The target is a MafI family immunity protein from Enterobacterales: MISDKSVNRALIEDLAKFSDTQDVIEFLFGTAEGLVADERYAEADTLREAIDSLSAMYTTLTDFAGEIARLNFQVERLKDRVGE

The starting binder is an antibody Fv: VH: EVQLQESGPSLVKPSQTLSLTCSVTGDSITRKLWSWIRKFPGNKLEYMGYIAKTGKTVYHPSLKSRISITRDTSKNQYYLQLNSVTTEDTATYYCASNLGSVWGAGTTVTVSS VL: DIVLTQSPATLSVTPGDSVSLSCRASQSVKNYLHWYQQKSHESPRLLIKYAAMLNSGIPSRFSGSGSGTDFTLSINSVETEDFGMYFCQQTYITPATFGGGTKLEIK

A model of the two together, with the target as the first chain:
Amino acid sequence: MISDKSVNRALIEDLAKFSDTQDVIEFLFGTAEGLVADERYAEADTLREAIDSLSAMYTTLTDFAGEIARLNFQVERLKDRVGE
Amino acid sequence: EVQLQESGPSLVKPSQTLSLTCSVTGDSITRKLWSWIRKFPGNKLEYMGYIAKTGKTVYHPSLKSRISITRDTSKNQYYLQLNSVTTEDTATYYCASNLGSVWGAGTTVTVSS
Amino acid sequence: DIVLTQSPATLSVTPGDSVSLSCRASQSVKNYLHWYQQKSHESPRLLIKYAAMLNSGIPSRFSGSGSGTDFTLSINSVETEDFGMYFCQQTYITPATFGGGTKLEIK
Repeated sequence: MISDKSVNRALIEDLAKFSDTQDVIEFLFGTAEGLVADERYAEADTLREAIDSLSAMYTTLTDFAGEIARLNFQVERLKDRVGE
Repeated sequence: EVQLQESGPSLVKPSQTLSLTCSVTGDSITRKLWSWIRKFPGNKLEYMGYIAKTGKTVYHPSLKSRISITRDTSKNQYYLQLNSVTTEDTATYYCASNLGSVWGAGTTVTVSS
Repeated sequence: DIVLTQSPATLSVTPGDSVSLSCRASQSVKNYLHWYQQKSHESPRLLIKYAAMLNSGIPSRFSGSGSGTDFTLSINSVETEDFGMYFCQQTYITPATFGGGTKLEIK
């Protein structure tokens, strides 16, 4: 039997382990440092701006997933009170 | 999965050159940035430098005159050379990928007469 | 060089406690602040990158917050495997630098 609580937990864990975004950020970091090594600072800064944007979006998405899980938990508690 | 393993001597005499090897498995050495990091007695960590995907290097300014990081793509290995060592270079040396998402096990090097 | 100051130097707790570890930078590092754990006889393990991004495979009881100069690593309900050293690292200003560490130990 799949419960709403285990589905919510799985969703949060999947979003927290969103490996494609983390892999992209790791790639951009390594590439930006390579540009620094070549003294191509303007291009490195452009990639750092992309890192800044992706990390902010990732954090926002994980915050949203946490809020959804919290709200779903509250809904399940309310269902228990009304006997659903 | 990426794995890193350091190898080299555990004891080096002052004024000699410290040479370490990092063997990489699970990825091509040309696909990532690879770094050397050391931990001194007393838990102080120092980022020594890296070799970029292009083969270019960046070094900590305090080490720039005596450090060399190189690689051999056919062996999938990269190397640390630290010239003119003193007892202050006694530390545990780690190789690591990119942002430090993967670290080697570390190798302790003592510089002593 | 950017100096990262970690406090407290040692934090003694009982399993089940929730704790916060501080890292303060001598100037802004934006969100380029990362957290590592190192247990005795092990290599460092990346926990949090970019201030708040949980690294893959790290338990969700770990979280990070902060930006600019003040950063916090939080552990909700400490487990026995969490005891060890914790380091922050900045990668915004070359050279990258590490904090001095906080030892999390059993009370």

The site is helical and rich in acidic residues. The heavy chain meets the target from Glu26 to Asp38, while the light chain covers target Gln22, Ile25, Phe29 and the stretch from Arg48 to Tyr58. Numbering runs sequentially along each chain, not by an antibody scheme. All structures and effects here come from computation, not experiment.

## Trial 1: heavy-chain 56

Heavy-chain lysine 56 to arginine is predicted to bind far less strongly than the starting design. This CDR-H2 lysine packs against target Ala37 and Asp38 and forms a salt bridge with the latter. Arginine keeps the charge, yet the variant cannot be placed reliably. Its larger tip may fit poorly here.

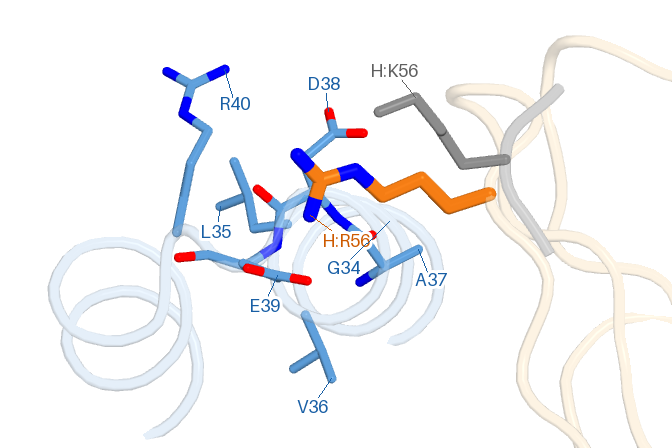
Heavy-chain lysine 56 to arginine, overlaid on the starting pose near target Ala37 and Asp38, with the old side chain gray, the new one orange and the target blue. Each close-up shows one of several predicted models, with close polar atoms joined by dashes; the description keeps to bonds found in a majority of the models.

## Trial 2: light-chain 92

For light-chain tyrosine 92 to leucine, the predicted binding outlook is neutral. This CDR-L3 position hydrogen bonds to target Arg48 through its backbone, which leucine does too. Heavy-chain contacts with target Gly30 and Thr31 thin out, and the starting design remains the current lead.

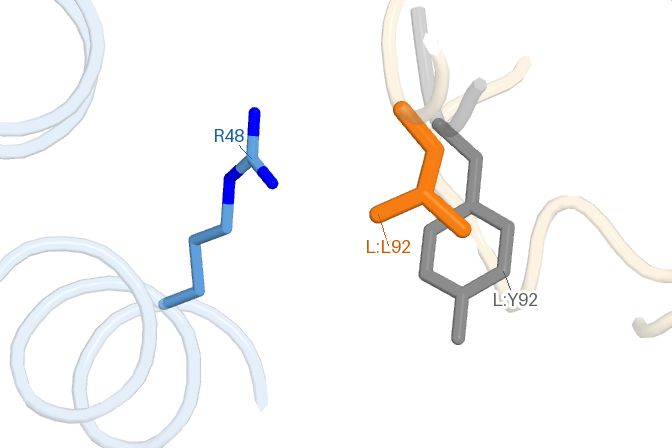
Light-chain tyrosine 92 to leucine beside target Arg48.

## Trial 3: CDR-H1 and CDR-L2

With heavy-chain leucine 33 to glycine, plus light-chain tyrosine 50 to histidine and alanine 52 to proline, the binder is expected to bind much worse. No dependable complex emerges. Glycine removes the side chain resting on target Gly30 and Glu33, and histidine offers less hydrophobic surface to target Ile25 and Ile51. Proline, near target Thr59, could also strain the loop.

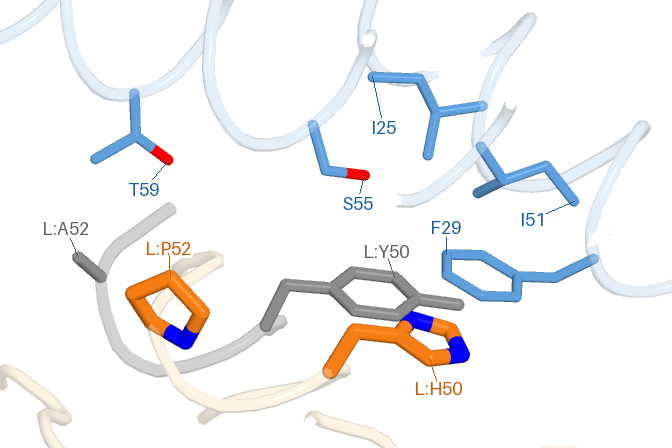
Light-chain tyrosine 50 to histidine and alanine 52 to proline, with target Ile25, Ile51, Ser55 and Thr59.

## Trial 4: CDR-L1 and CDR-L3

On light-chain lysine 30 to arginine, tyrosine 32 to histidine and threonine 94 to serine: predicted binding goes up, making this the current lead.

Light-chain Arg30 keeps the salt bridge to target Asp52 and adds packing against it and Glu49. Light-chain His32 gives up tyrosine's hydrogen bond to target Asp52, but keeps the one to the Arg48 backbone and now packs on Arg48 and Ile51. Light-chain Ser94 only grazes the target, and heavy-chain Lys53 loses its hold on target Thr31. A closer CDR-L1 fit is a plausible explanation, though no substitution is isolated.

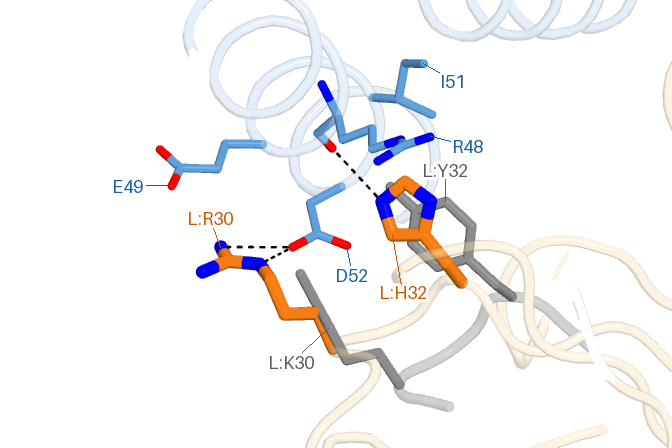
Light-chain tyrosine 32 to histidine and lysine 30 to arginine, with target Arg48, Glu49, Ile51 and Asp52.

## Trial 5: across the light-chain loops

From what the model says, light-chain histidine 32 to arginine, tyrosine 50 to arginine and threonine 91 to serine greatly diminish binding. The variant has no trustworthy pose. Although the target is acidic, the replaced rings lie against its Ile25, Ile51 and positively charged Arg48, probably poor company for arginine. Serine also drops a methyl group beside target Phe29.

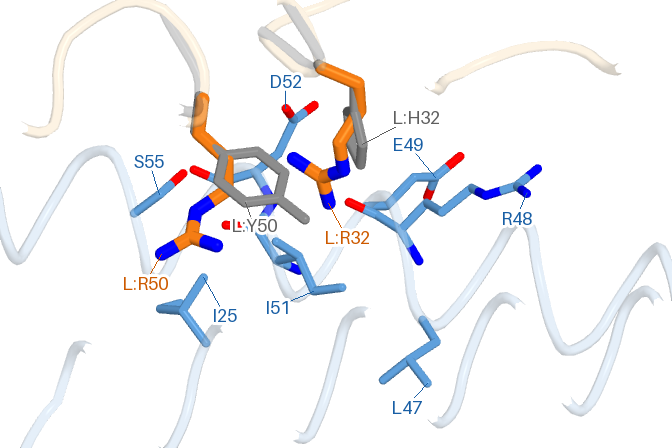
Light-chain histidine 32 and tyrosine 50, each to arginine, overlaid on the lead's pose near target Ile25, Arg48 and Ile51.

## Trial 6: CDR-H2, CDR-L1 and CDR-L3

The variant with heavy-chain lysine 56 to phenylalanine, plus light-chain asparagine 31 to glutamate and serine 94 to isoleucine, is predicted to bind far less strongly than the current lead. Its placement is uncertain. Light-chain Asn31 hydrogen bonds to target Asp52 and Ser55, so glutamate there may be repelled. Phenylalanine offers no polar partner for target Asp38, and isoleucine adds bulk near target Val36.

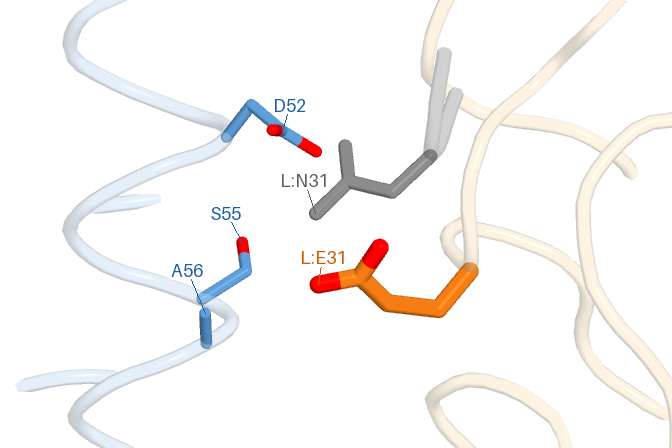
Light-chain asparagine 31 to glutamate, with target Asp52, Ser55 and Ala56.

## Trial 7: CDR-H3, CDR-L1 and CDR-L2

For heavy-chain serine 101 to asparagine, with light-chain arginine 30 to glutamine and leucine 54 to phenylalanine, the computed binding outlook is about unchanged. Heavy-chain Asn101 gains a hydrogen bond to target Glu26. Light-chain Gln30 still packs on target Asp52 but loses the salt bridge, and light-chain position 54 loses its backbone hydrogen bond to target Gln22. Gains and losses may cancel, and the lead stands.

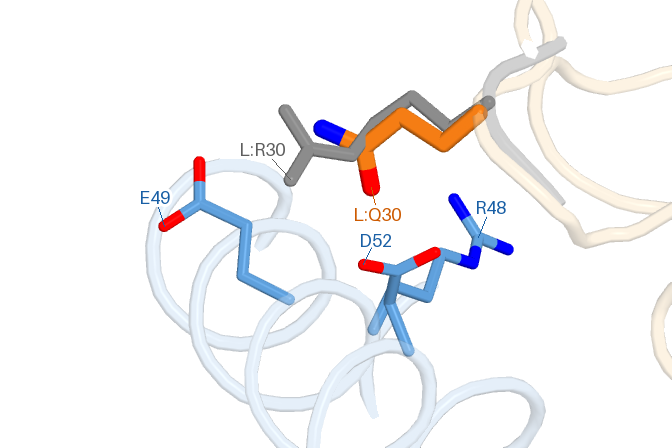
Light-chain arginine 30 to glutamine, with target Arg48, Glu49 and Asp52.

## Trial 8: across the heavy-chain loops

If heavy-chain leucine 33 to tyrosine, valine 58 to isoleucine and leucine 99 to isoleucine are made, predicted binding is much worse. The original residues pack on target Glu33, on Val36 and Ala37, and on Phe29, respectively. The variant finds no convincing pose, which suggests that shape matters as well as hydrophobicity.

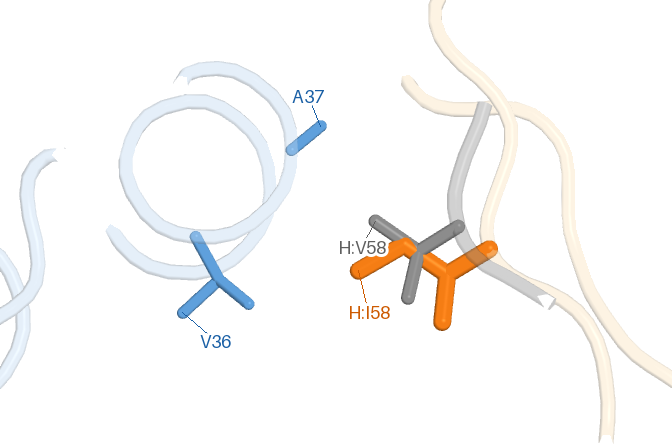
Heavy-chain valine 58 to isoleucine, with target Val36 and Ala37.

## Trial 9: CDR-H2, CDR-L1 and CDR-L3

On heavy-chain tyrosine 50 to leucine, with light-chain asparagine 31 to proline and threonine 91 to serine: modelled binding goes down. Leucine still packs on target Glu33 but loses the hydrogen bonds to its side chain and backbone. Proline likewise touches target Asp52 without bonding to it or Ser55, while serine keeps the target Phe29 contact. With that packing retained, the missing hydrogen bonds are the likely cost.

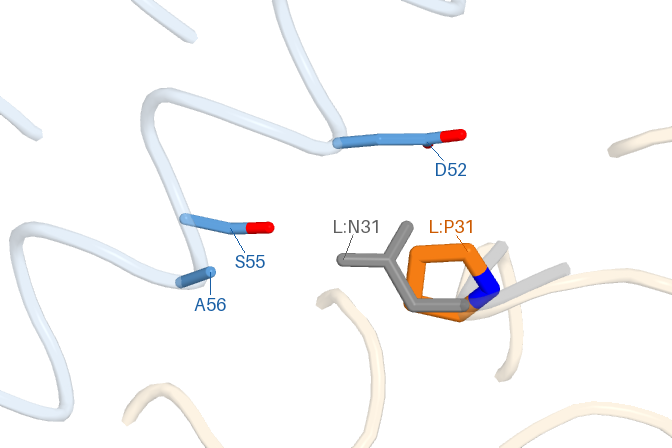
Light-chain asparagine 31 to proline, with target Asp52, Ser55 and Ala56.

## Trial 10: CDR-H2 and CDR-H3

According to the model, heavy-chain threonine 54 to aspartate, valine 58 to leucine and serine 101 to methionine diminish binding. Aspartate puts a negative charge close to target Asp38, which is probably unfavorable. Leucine keeps target Val36 but loses Ala37, and methionine makes no lasting contact where serine brushed target Glu26.

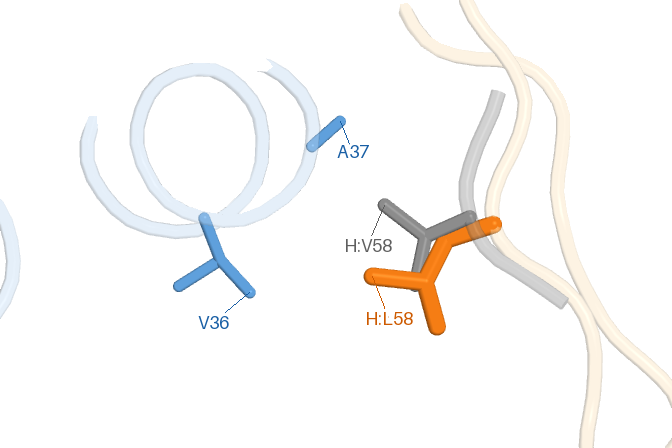
Heavy-chain valine 58 to leucine, with target Val36 and Ala37.

## Trial 11: CDR-H2 and CDR-L2

The variant with heavy-chain lysine 53 to methionine, plus light-chain methionine 53 to asparagine and asparagine 55 to glutamate, is predicted to bind far less strongly than the current lead. It does not settle reliably on the target. Light-chain Met53 spans target Gln22, Ile25, Ser55 and Tyr58, a patch that short, polar asparagine is unlikely to fill. The other two positions make only glancing contact in the lead, but could contribute.

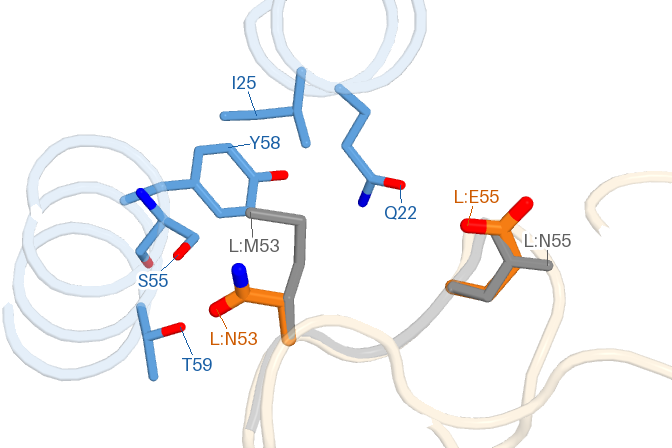
Light-chain methionine 53 to asparagine and asparagine 55 to glutamate, overlaid on the lead's pose near target Gln22, Ile25 and Tyr58.

## Trial 12: CDR-H1, CDR-H2 and CDR-L1

For heavy-chain leucine 33 to glutamine and lysine 56 to serine, with light-chain asparagine 31 to arginine, the predicted binding outlook is positive. This becomes the current lead.

Light-chain Arg31 keeps hydrogen bonds to target Ser55 and, through its own backbone, Asp52, while extending its packing to Ala56. Heavy-chain Ser56 trades the salt bridge with target Asp38 for a hydrogen bond, so that bridge appears dispensable. Heavy-chain Gln33 packs on target Gly30 instead of Glu33, and heavy-chain Asn98 gains contacts with target Phe29 and Glu33. The light chain loosens around target Gln22. Any of the substitutions could carry the gain.

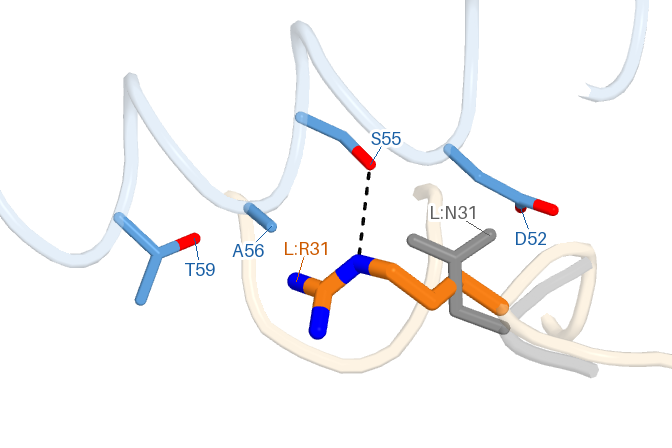
Light-chain asparagine 31 to arginine, with target Asp52, Ser55, Ala56 and Thr59.

## Trial 13: light-chain 92

If light-chain tyrosine 92 to leucine is made on this background, the binder is expected to bind better, and it takes over as the current lead. The backbone hydrogen bond to target Arg48 survives, but the ring's packing goes. So do light-chain Arg30's salt bridge to target Glu49 and light-chain Arg31's backbone bond to target Asp52. These contacts do not explain the gain. Since the same substitution is neutral in trial 2, its effect evidently depends on the rest of the design.

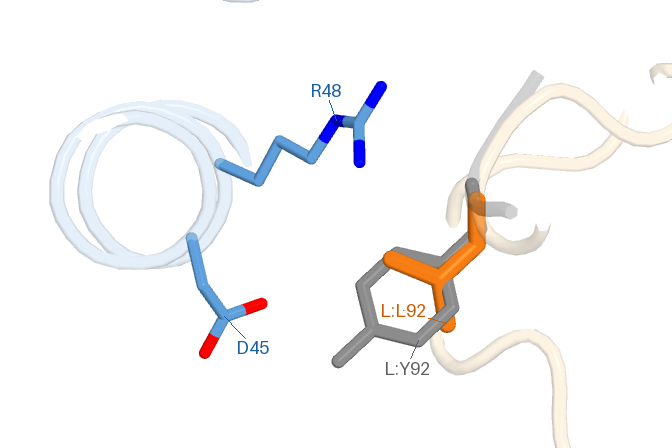
Light-chain tyrosine 92 to leucine, with target Asp45 and Arg48.

## Trial 14: across the light-chain loops

On light-chain histidine 32 to tryptophan, methionine 53 to glutamine and serine 94 to phenylalanine: predicted binding falls sharply. No credible pose results. Light-chain His32 now fits among target Arg48, Ile51 and Asp52, where tryptophan may be too large. Glutamine brings polarity to target Ile25 and Tyr58, and phenylalanine could crowd target Val36.

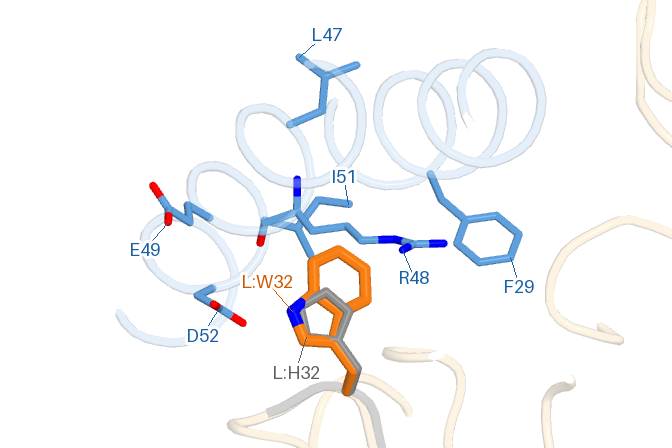
Light-chain histidine 32 to tryptophan, overlaid on the lead's pose near target Arg48, Ile51 and Asp52.

## Trial 15: CDR-H1, CDR-H2 and CDR-L1

From what the model says, heavy-chain glutamine 33 to phenylalanine and serine 56 to lysine, with light-chain arginine 31 to asparagine, greatly diminish binding. Phenylalanine adds target Gly30 to the Glu33 packing seen in the current lead, and lysine restores the target Asp38 salt bridge. Asparagine keeps the hydrogen bond to target Ser55 but loses packing on Asp52, Ser55 and Ala56. That loss may matter, though the contacts hardly account for so large a drop.

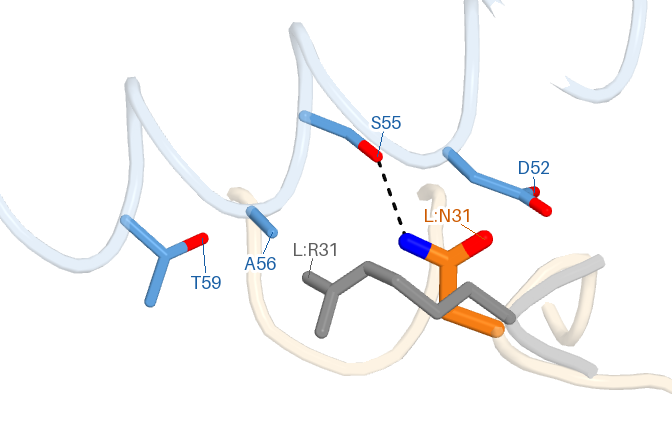
Light-chain arginine 31 to asparagine, with target Asp52, Ser55, Ala56 and Thr59.

## Trial 16: CDR-H2 and CDR-L3

The variant with heavy-chain tyrosine 50 to valine and valine 58 to phenylalanine, plus light-chain threonine 91 to isoleucine, is predicted to bind far less strongly than the current lead. Its position on the target is unresolved. Valine cannot make tyrosine's hydrogen bonds to target Glu33, and the other substitutions may overfill the space at target Val36, Ala37 and Phe29.

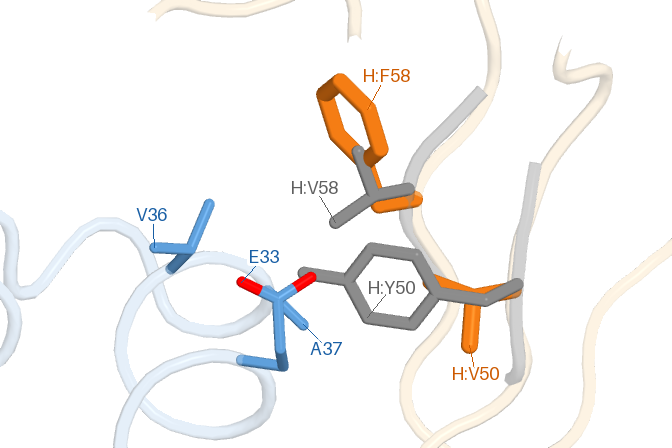
Heavy-chain valine 58 to phenylalanine and tyrosine 50 to valine, overlaid on the lead's pose near target Glu33, Val36 and Ala37.

## What this target wants

The best design comes from trial 13: VH: EVQLQESGPSLVKPSQTLSLTCSVTGDSITRKQWSWIRKFPGNKLEYMGYIAKTGSTVYHPSLKSRISITRDTSKNQYYLQLNSVTTEDTATYYCASNLGSVWGAGTTVTVSS VL: DIVLTQSPATLSVTPGDSVSLSCRASQSVRRHLHWYQQKSHESPRLLIKYAAMLNSGIPSRFSGSGSGTDFTLSINSVETEDFGMYFCQQTLISPATFGGGTKLEIK

It carries heavy-chain Gln33 and Ser56 with light-chain Arg30, Arg31, His32, Leu92 and Ser94. Its predicted binding is far better than the start's, though the modelled interface is only moderately certain.

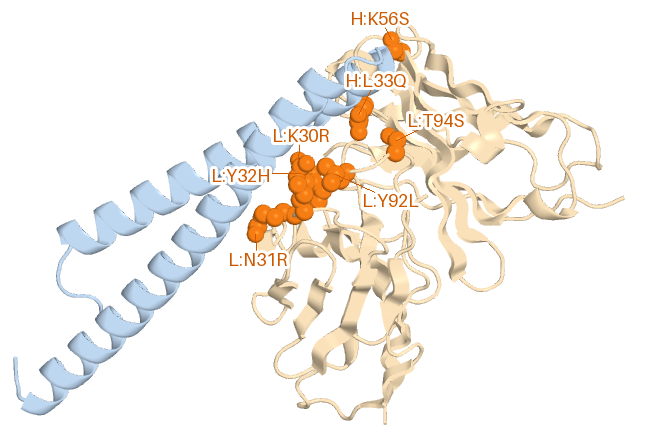
The final complex, target pale blue and binder pale orange, with side chains that differ from the start as orange spheres.

On the light chain, the predictions favor arginine at 30 for target Asp45 and Asp52, arginine at 31 along target Asp52 to Ala56, and histidine at 32 against target Arg48 and Ile51. They favor keeping light-chain Tyr50 and Met53 over the hydrophobic patch around target Ile25. Light-chain 92 bonds through its backbone, and leucine suits it in this context.

On the heavy chain, they favor Tyr50 hydrogen bonding to target Glu33, Asn98 to Glu26 and a small, polar Ser56 to Asp38. Compact Val58 covers target Val36 and Ala37, while Leu99 joins light-chain Thr91 on target Phe29.

The predictions disfavor acids near target Asp38 or Asp52, polar replacements over the hydrophobic patch, and extra bulk at heavy-chain 33, 56 and 58 or light-chain 32 and 94. Most of this rests on grouped substitutions, so it is firmer for the combinations than for any single residue.